A tryptophan, next to last in its chain, marks one side of the binding site on the DUF3024 domain-containing protein from Brevibacterium. The site combines this ring and other nonpolar side chains with a histidine and many charged residues, most of them on helices.

The target sequence is: MAIPERDIRRIEEWCLEHSPEELRQRTYVTCTVSRLLVTISLWNLCPGRSGEDHDWIEETFARLRYTASRGEWSIYRMNRNLRWRYYDLFMPSPDINAALRCIDRDETFAFWG

The starting binder is an antibody Fv: VH: EVQLVQSGAEVKKPGASVKVSCKASGYNPRFHTAYWVRQAPGQGLEWIGEIYVYYGVTNFNEKFKSRATLTVDTSTSTAYLELSSLRSEDTAVYYCARRPTETYWGQGTLVTVSS VL: DIQMTQSPSSLSASVGDRVTITCKASQNIYSRLAWFQQKPGKAPKGLIYSADILQSGVPSRFSGSGSGTDFTLTISSLQPEDFATYYCQQYRSKPYTFGQGTKVEIK

Modelled complex:
């Protein structure tokens, strides 16, 4: 019972789309797959925040969960108390692209700030 | 929902400049662009360039690079395309979108260049 | 620059017909291809991205296929609202480029 390989490849492609070469010196996105979870982090270079010129700061903000028994994706977001909370504005879907579009659109500013 | 509303039609003389606006709402712009395309009457689509709304980084079609300026006013969520040294062949409808694959684009802005 | 060539440049079809439109890239664009629909006097509307992924709200009679250099848009059962001009676009390399368009007309 695993994430479909096609969905993993799509998530990786989506992640690369959010790490365009022209922005890599300032920001990029990583997606980490672990069993039935995909954890999404935004990395930003933050000048003047440390004793060095710049520090890369990771913000883990979204998690995709695959429910293998139903073949569906759901979305979780990190709240300000550093806890994962189900994102109830997205109905679980077998379509990974629907989940990724929801994160992309971010109409409520829940994911990207 | 995502909305892109563009400024109204313009009539210009050769050698003038035009500035077209595109006001966006309903999405987080962090990794999105103001993506600009034009279509001359009876012709196909031509990419002009893009600006990353949050980061201010631009990419241009080399054809336009010397004459096009892309800017964003983040306080009003409005992107601008300015095209200078206008010629009659710049007569076209100018469209904006938030990315190359966008379902819904701005309504278009007709720019007419005539002597 | 990557040249995009569509075939045919126009076609006539009846409601209910299966329609196919092809798009060929001058070099490998992997799956970085989008399809658009445009009706007279309107902005283009995105239908498909990544060669085969349907945009939200697009009817399932539309489908895309292909990778590398050869791509196809298929309308499985043409409807009255599908009479339009269709464009492909590559977004693999800048400048992004479009095919010259395929006009689908009522027979």

Numbering runs sequentially along each chain. All structures here are modeled, so every effect on binding is a prediction rather than a measurement.

Initially, heavy-chain CDR-H1 lies against target W112, CDR-H2 covers target E22 and L23, and CDR-H3 reaches target D104. Each variant is made from the incumbent, the best design so far, and judged against it.

The predicted effect of light-chain R92→Y on binding is neutral. Neither arginine nor tyrosine keeps a lasting contact with the target from this CDR-L3 position, and the starting design remains the incumbent.

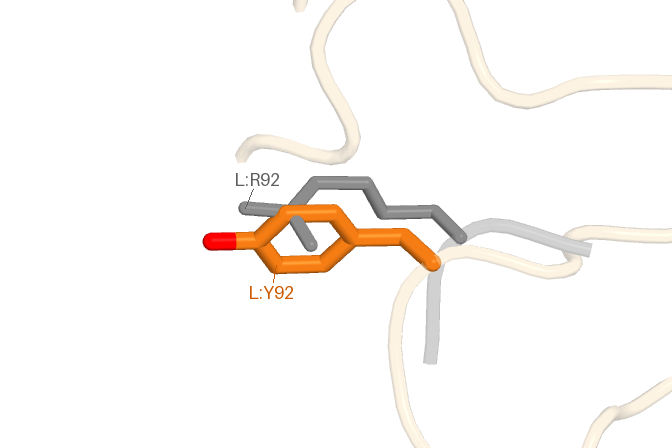
Light-chain R92→Y is shown with the old side chain gray and the new one orange, while target residues, blue in close-ups, are too distant to appear. Throughout, dashed lines are the polar contacts of just the one model drawn; the description keeps to bonds found in a majority of the models.

After heavy-chain N28→S + Y52→M, modeled binding deteriorates sharply. In CDR-H1, N28 hydrogen-bonds to target R105 and D106 and rests against F109 and W112. In CDR-H2, Y52 covers target P20, E22 and L23. The variant cannot be placed reliably on the target, and neither replacement can be blamed alone.

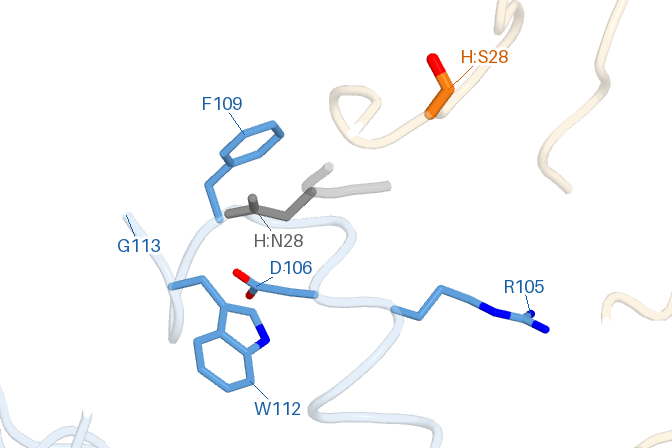
Heavy-chain N28→S is overlaid on the incumbent's pose beside target R105, D106, F109 and W112.

Carrying heavy-chain N28→R + P29→S, the binder is expected to attach more firmly. Where proline has no steady contact, S29 hydrogen-bonds to target H18, pairs backbones with D104 and touches W112. Heavy-chain R28 moves its backbone bond from target R105 to D104. Serine offers a hydroxyl and a backbone NH, both absent from proline, which may help, although the credit belongs to the pair. Both are carried forward.

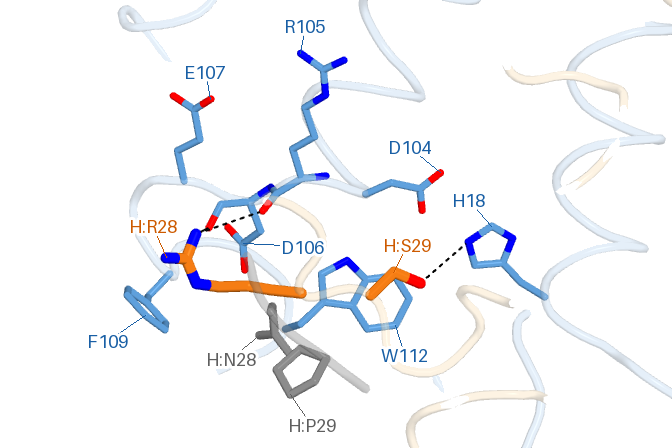
Heavy-chain N28→R + P29→S appears with target H18, D104, R105, D106, F109 and W112.

The computed effect of heavy-chain S29→Q is a reduction in binding. Glutamine still touches target W112, but the bonds to H18 and D104 disappear and the binder shifts. The longer side chain probably keeps the loop from sitting close, and serine stays.

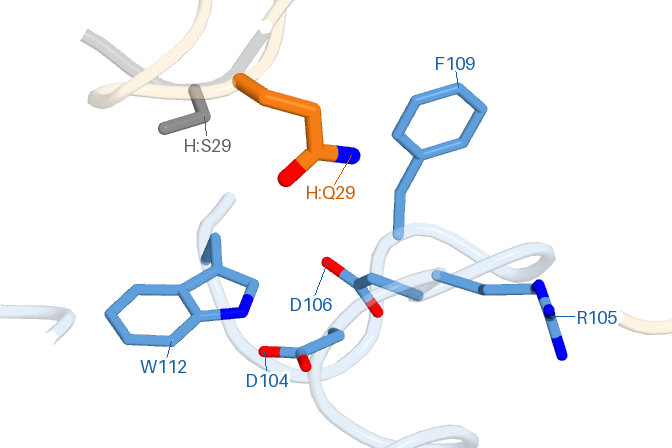
Heavy-chain S29→Q is seen near target D104 and W112, with the incumbent overlaid on the new pose.

Predicted binding improves after heavy-chain P100→V. Proline at this CDR-H3 position has no regular partner, whereas valine fits against target H18 and D104, plausibly filling a gap with its compact branches. Heavy-chain R30 gains contact with target L42, though heavy-chain S29 loses its bond to target H18. This variant becomes the incumbent.

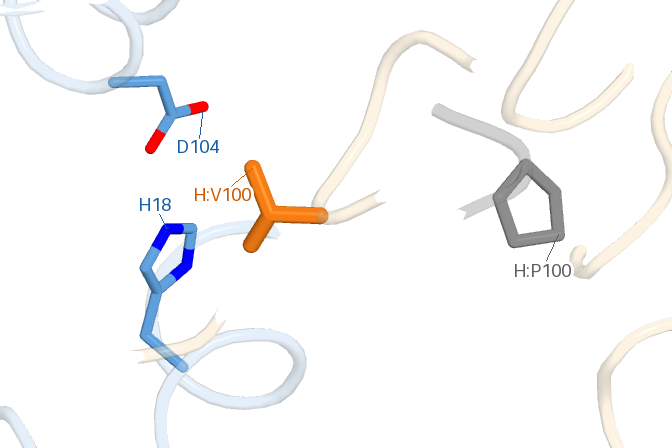
Heavy-chain P100→V is seen with target H18 and D104, the earlier binder overlaid on the new pose.

With light-chain Y49→W, the binder is predicted to hold more firmly. This framework position trades a hydrogen bond to target R101 for packing against E13, and heavy-chain R28 recovers its backbone bond to target D104. The broader ring may seat the Fv better, despite a lost salt bridge between light-chain R32 and target E13. Tryptophan is retained.

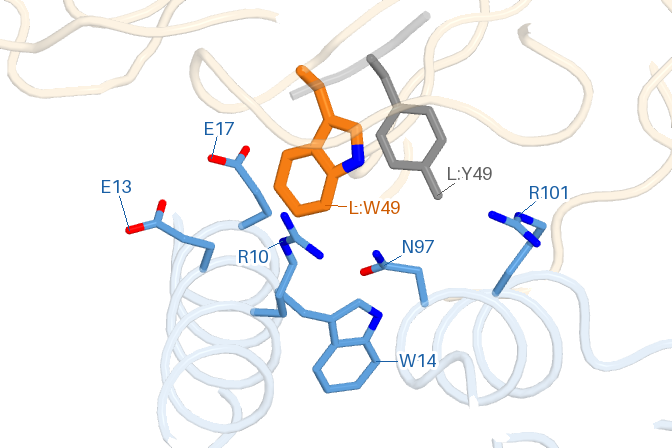
Light-chain Y49→W is drawn among target R10, E13, W14, E17, N97 and R101.

The modeled effect of heavy-chain Y52→K + light-chain Q55→Y is a large reduction in binding. Lysine forms a salt bridge with target E22 and still touches P20, but no longer covers L23. In CDR-L2, Y55 loses glutamine's glancing contact with target R101. The charge pair may be poor compensation for an aromatic face, but the two replacements cannot be separated.

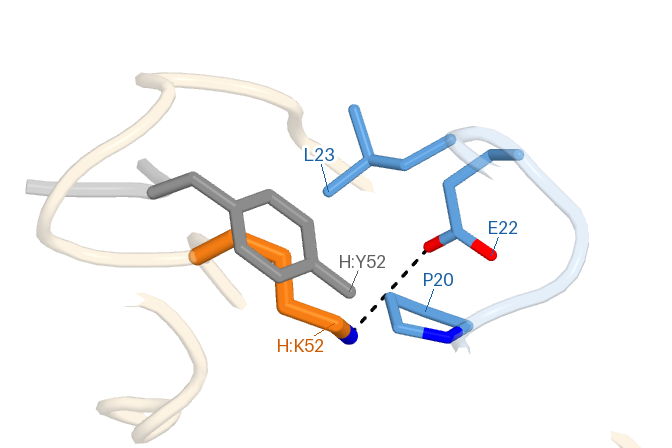
Heavy-chain Y52→K appears beside target P20, E22 and L23.

Computed binding remains comparable after heavy-chain F31→H. The CDR-H1 phenylalanine touches target H18, P20, L23, T27, Y28, V29, L42 and W112. Histidine packs only against H18 and P20, but hydrogen-bonds to target T27 and the H18 backbone. Polar bonds apparently offset the lost packing, and the incumbent keeps phenylalanine.

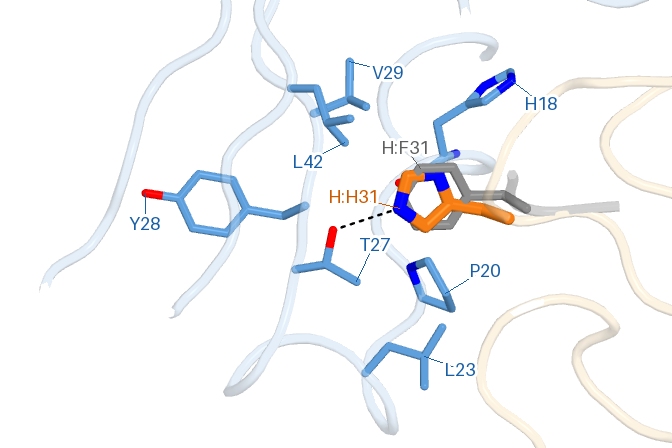
Heavy-chain F31→H is drawn among target H18, P20, L23, T27, Y28, V29 and L42.

Carrying heavy-chain Y55→D, the binder is expected to attach far less firmly. This CDR-H2 position gains a salt bridge to target R26 but gives up packing against L23 and T27, and heavy-chain R30 loses its bond to the target W112 backbone. Aspartate is costly to strip of water and probably cannot replace the ring's cover over a nonpolar patch.

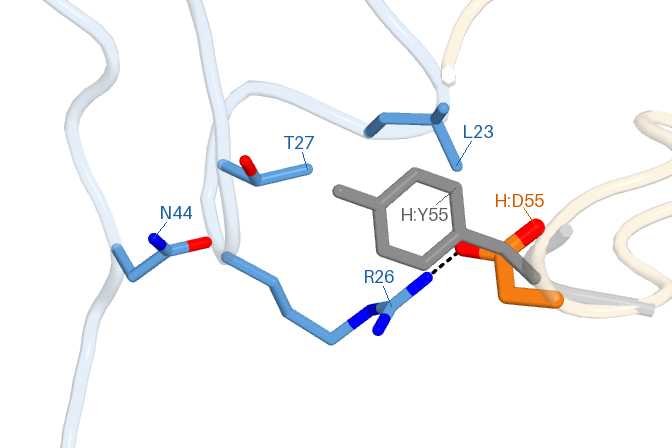
Heavy-chain Y55→D appears with target L23, R26, T27 and N44.

The predicted effect of heavy-chain S29→I + light-chain S50→D is a steep loss of binding. Isoleucine forfeits serine's backbone bond to target D104 and its contact with W112. In CDR-L2, a hydrogen bond to target E13 gives way to neighboring negative charges. Crowding and repulsion may both contribute.

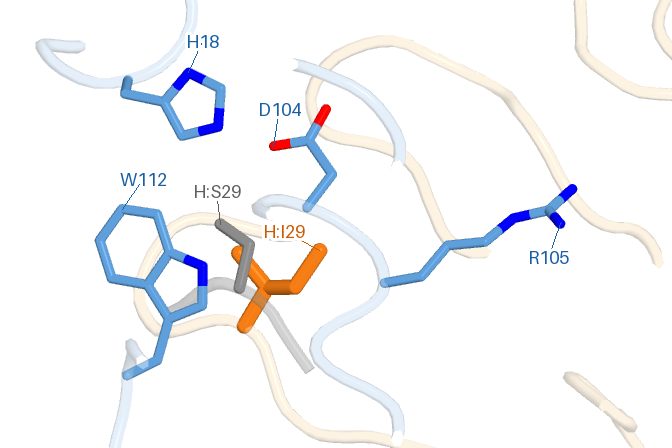
Heavy-chain S29→I is shown with target H18, D104, R105 and W112.

After heavy-chain S29→L, modeled binding deteriorates greatly. Leucine touches target D104 but not W112, and heavy-chain positions 28 and 29 both lose their backbone bonds to target D104. Taken with the glutamine variant, this suggests little room for bulk, whether polar or nonpolar.

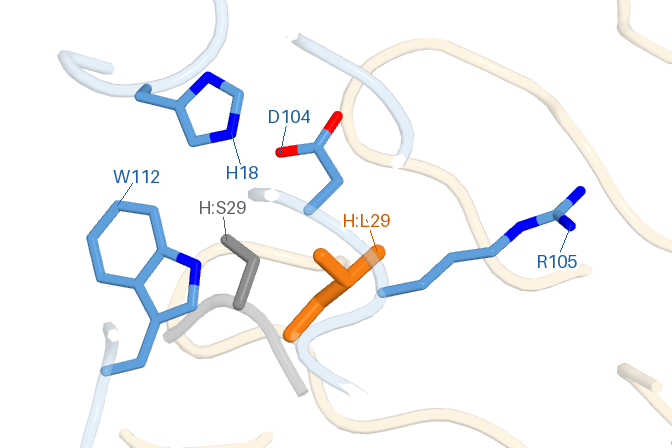
Heavy-chain S29→L is shown with target H18, D104, R105 and W112.

With heavy-chain R28→N + F31→M, the binder is predicted to attach more firmly. The restored asparagine pairs backbones with both target D104 and R105 and also bonds to the backbone of R105 and D106. Methionine covers less than phenylalanine, keeping target H18, T27 and Y28, and light-chain W49 loses touch with target E13. The richer hydrogen bonding may outweigh these losses, though neither replacement is tested alone. Both enter the incumbent.

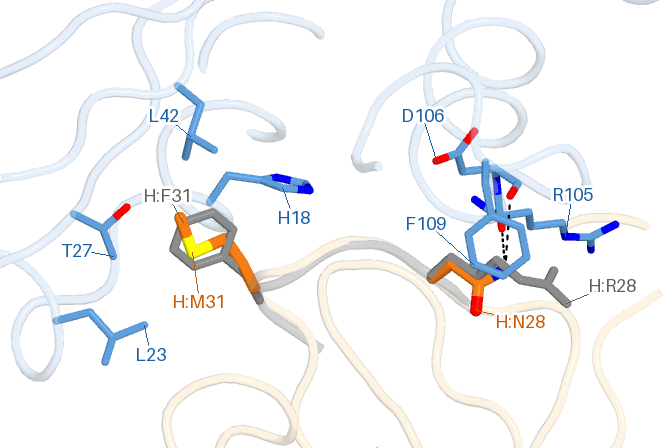
Heavy-chain R28→N + F31→M appears with target H18, L23, T27, R105, D106 and F109.

The computed effect of heavy-chain S29→Y + M31→T is a large reduction in binding. Tyrosine keeps none of serine's contacts with target H18, D104 and W112. Threonine leaves target H18, T27 and Y28 for W112 and the D104 backbone. The loop seems to slip out of register, perhaps displaced by the ring.

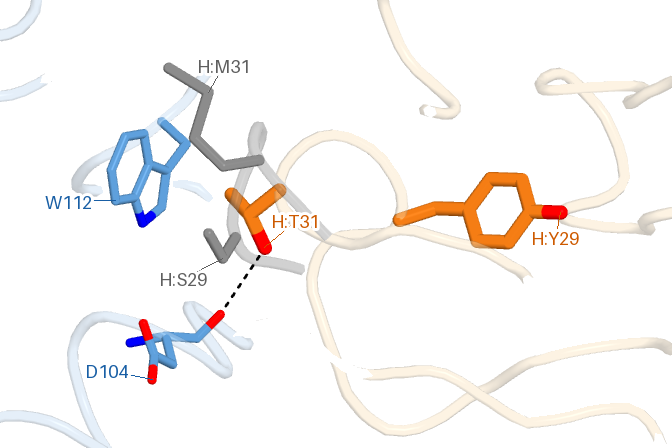
Heavy-chain S29→Y + M31→T is seen near target D104 and W112, with the incumbent overlaid on the new pose.

Predicted binding deteriorates severely after heavy-chain Y52→E + light-chain D52→E. In the incumbent, the tyrosine hydrogen-bonds to target E22, and the CDR-L2 aspartate forms salt bridges with target R9 and R10. Repulsion from target E22 is a plausible cause, but the variant has no dependable bound structure with which to check this.

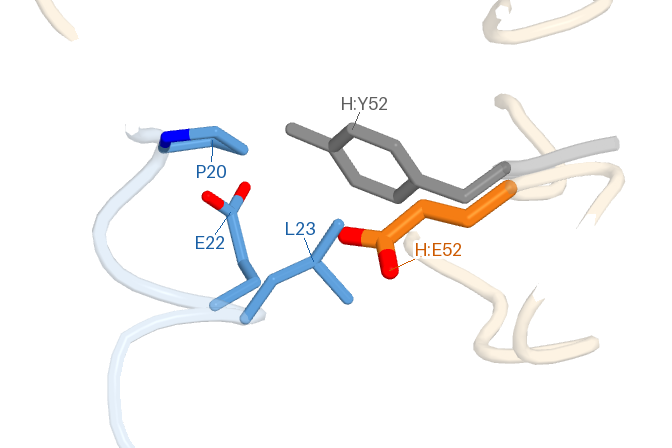
Heavy-chain Y52→E is overlaid on the incumbent's pose beside target P20, E22 and L23.

Carrying heavy-chain V100→H + light-chain R32→N, the binder is expected to hold far less firmly. Histidine hydrogen-bonds to target H18 but loses valine's contact with D104, while CDR-L1 gives up its salt bridge to target E17. CDR-H1 also loses bonds to target D104 and H18. Added bulk, lost charge or both could be responsible.

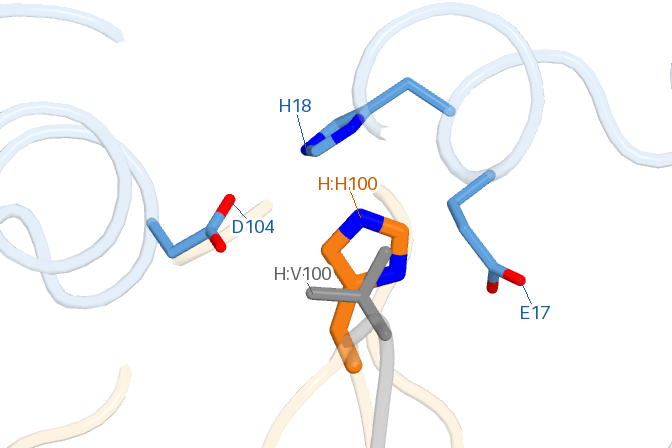
Heavy-chain V100→H is drawn with target E17, H18 and D104.

The modeled effect of heavy-chain Y52→H + T101→A is a reduction in binding. Histidine preserves tyrosine's contacts with target P20, E22 and L23. In CDR-H3, threonine packs against target E17 and hydrogen-bonds to D104, whereas alanine only grazes them. This points to the lost threonine without clearing the smaller ring, and the incumbent stands.

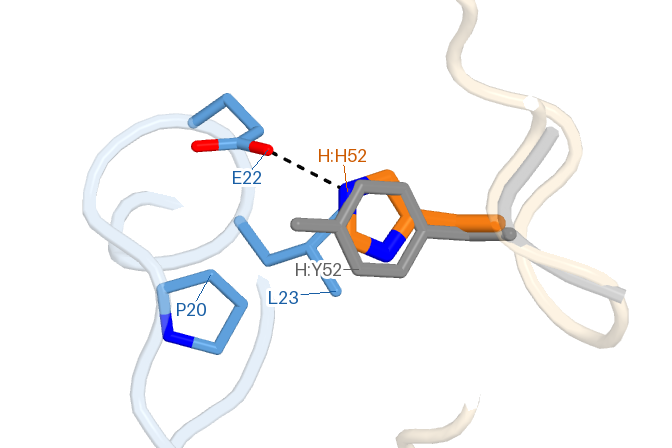
Heavy-chain Y52→H appears beside target P20, E22 and L23.

The best design overall carries heavy-chain P29→S + F31→M + P100→V and light-chain Y49→W, with heavy-chain position 28 back at asparagine. It is predicted to bind far better than the starting design, through a confidently modeled interface.

Its sequence is: VH: EVQLVQSGAEVKKPGASVKVSCKASGYNSRMHTAYWVRQAPGQGLEWIGEIYVYYGVTNFNEKFKSRATLTVDTSTSTAYLELSSLRSEDTAVYYCARRVTETYWGQGTLVTVSS VL: DIQMTQSPSSLSASVGDRVTITCKASQNIYSRLAWFQQKPGKAPKGLIWSADILQSGVPSRFSGSGSGTDFTLTISSLQPEDFATYYCQQYRSKPYTFGQGTKVEIK

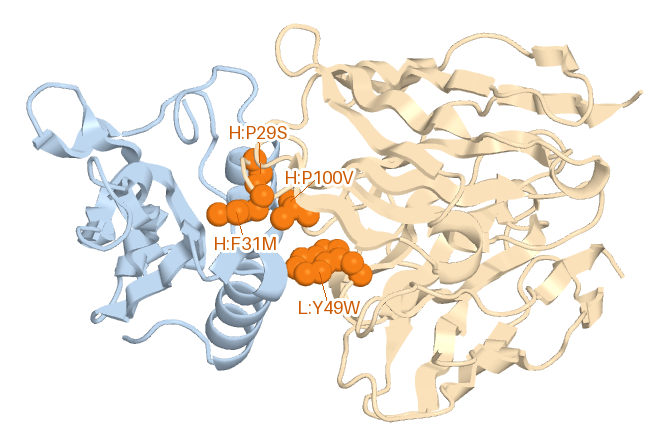
The final complex shows the target in pale blue and the binder in pale orange, with side chains that differ from the start as orange spheres.

Against this target, the predictions favor a CDR-H1 loop lying backbone to backbone with target D104 and R105, using asparagine at heavy-chain 28 and a small serine at 29, beside target H18 and W112. Heavy-chain 31 is more tolerant, accepting phenylalanine, histidine or, alongside N28, methionine. Tyrosines at heavy-chain 52 and 55 suit the patch around target L23, while a compact valine at heavy-chain 100 and a hydrogen-bonding threonine at 101 suit target E17 and D104. Tryptophan is favored at light-chain 49, although its direct contact does not persist. Light-chain R32, S50 and D52 complement the charged target helix from R9 to E17, though none is tested alone. The predictions disfavor bulk at heavy-chain 29, trading a packed tyrosine for a salt bridge and, more tentatively, acidic side chains beside target E13 or E22.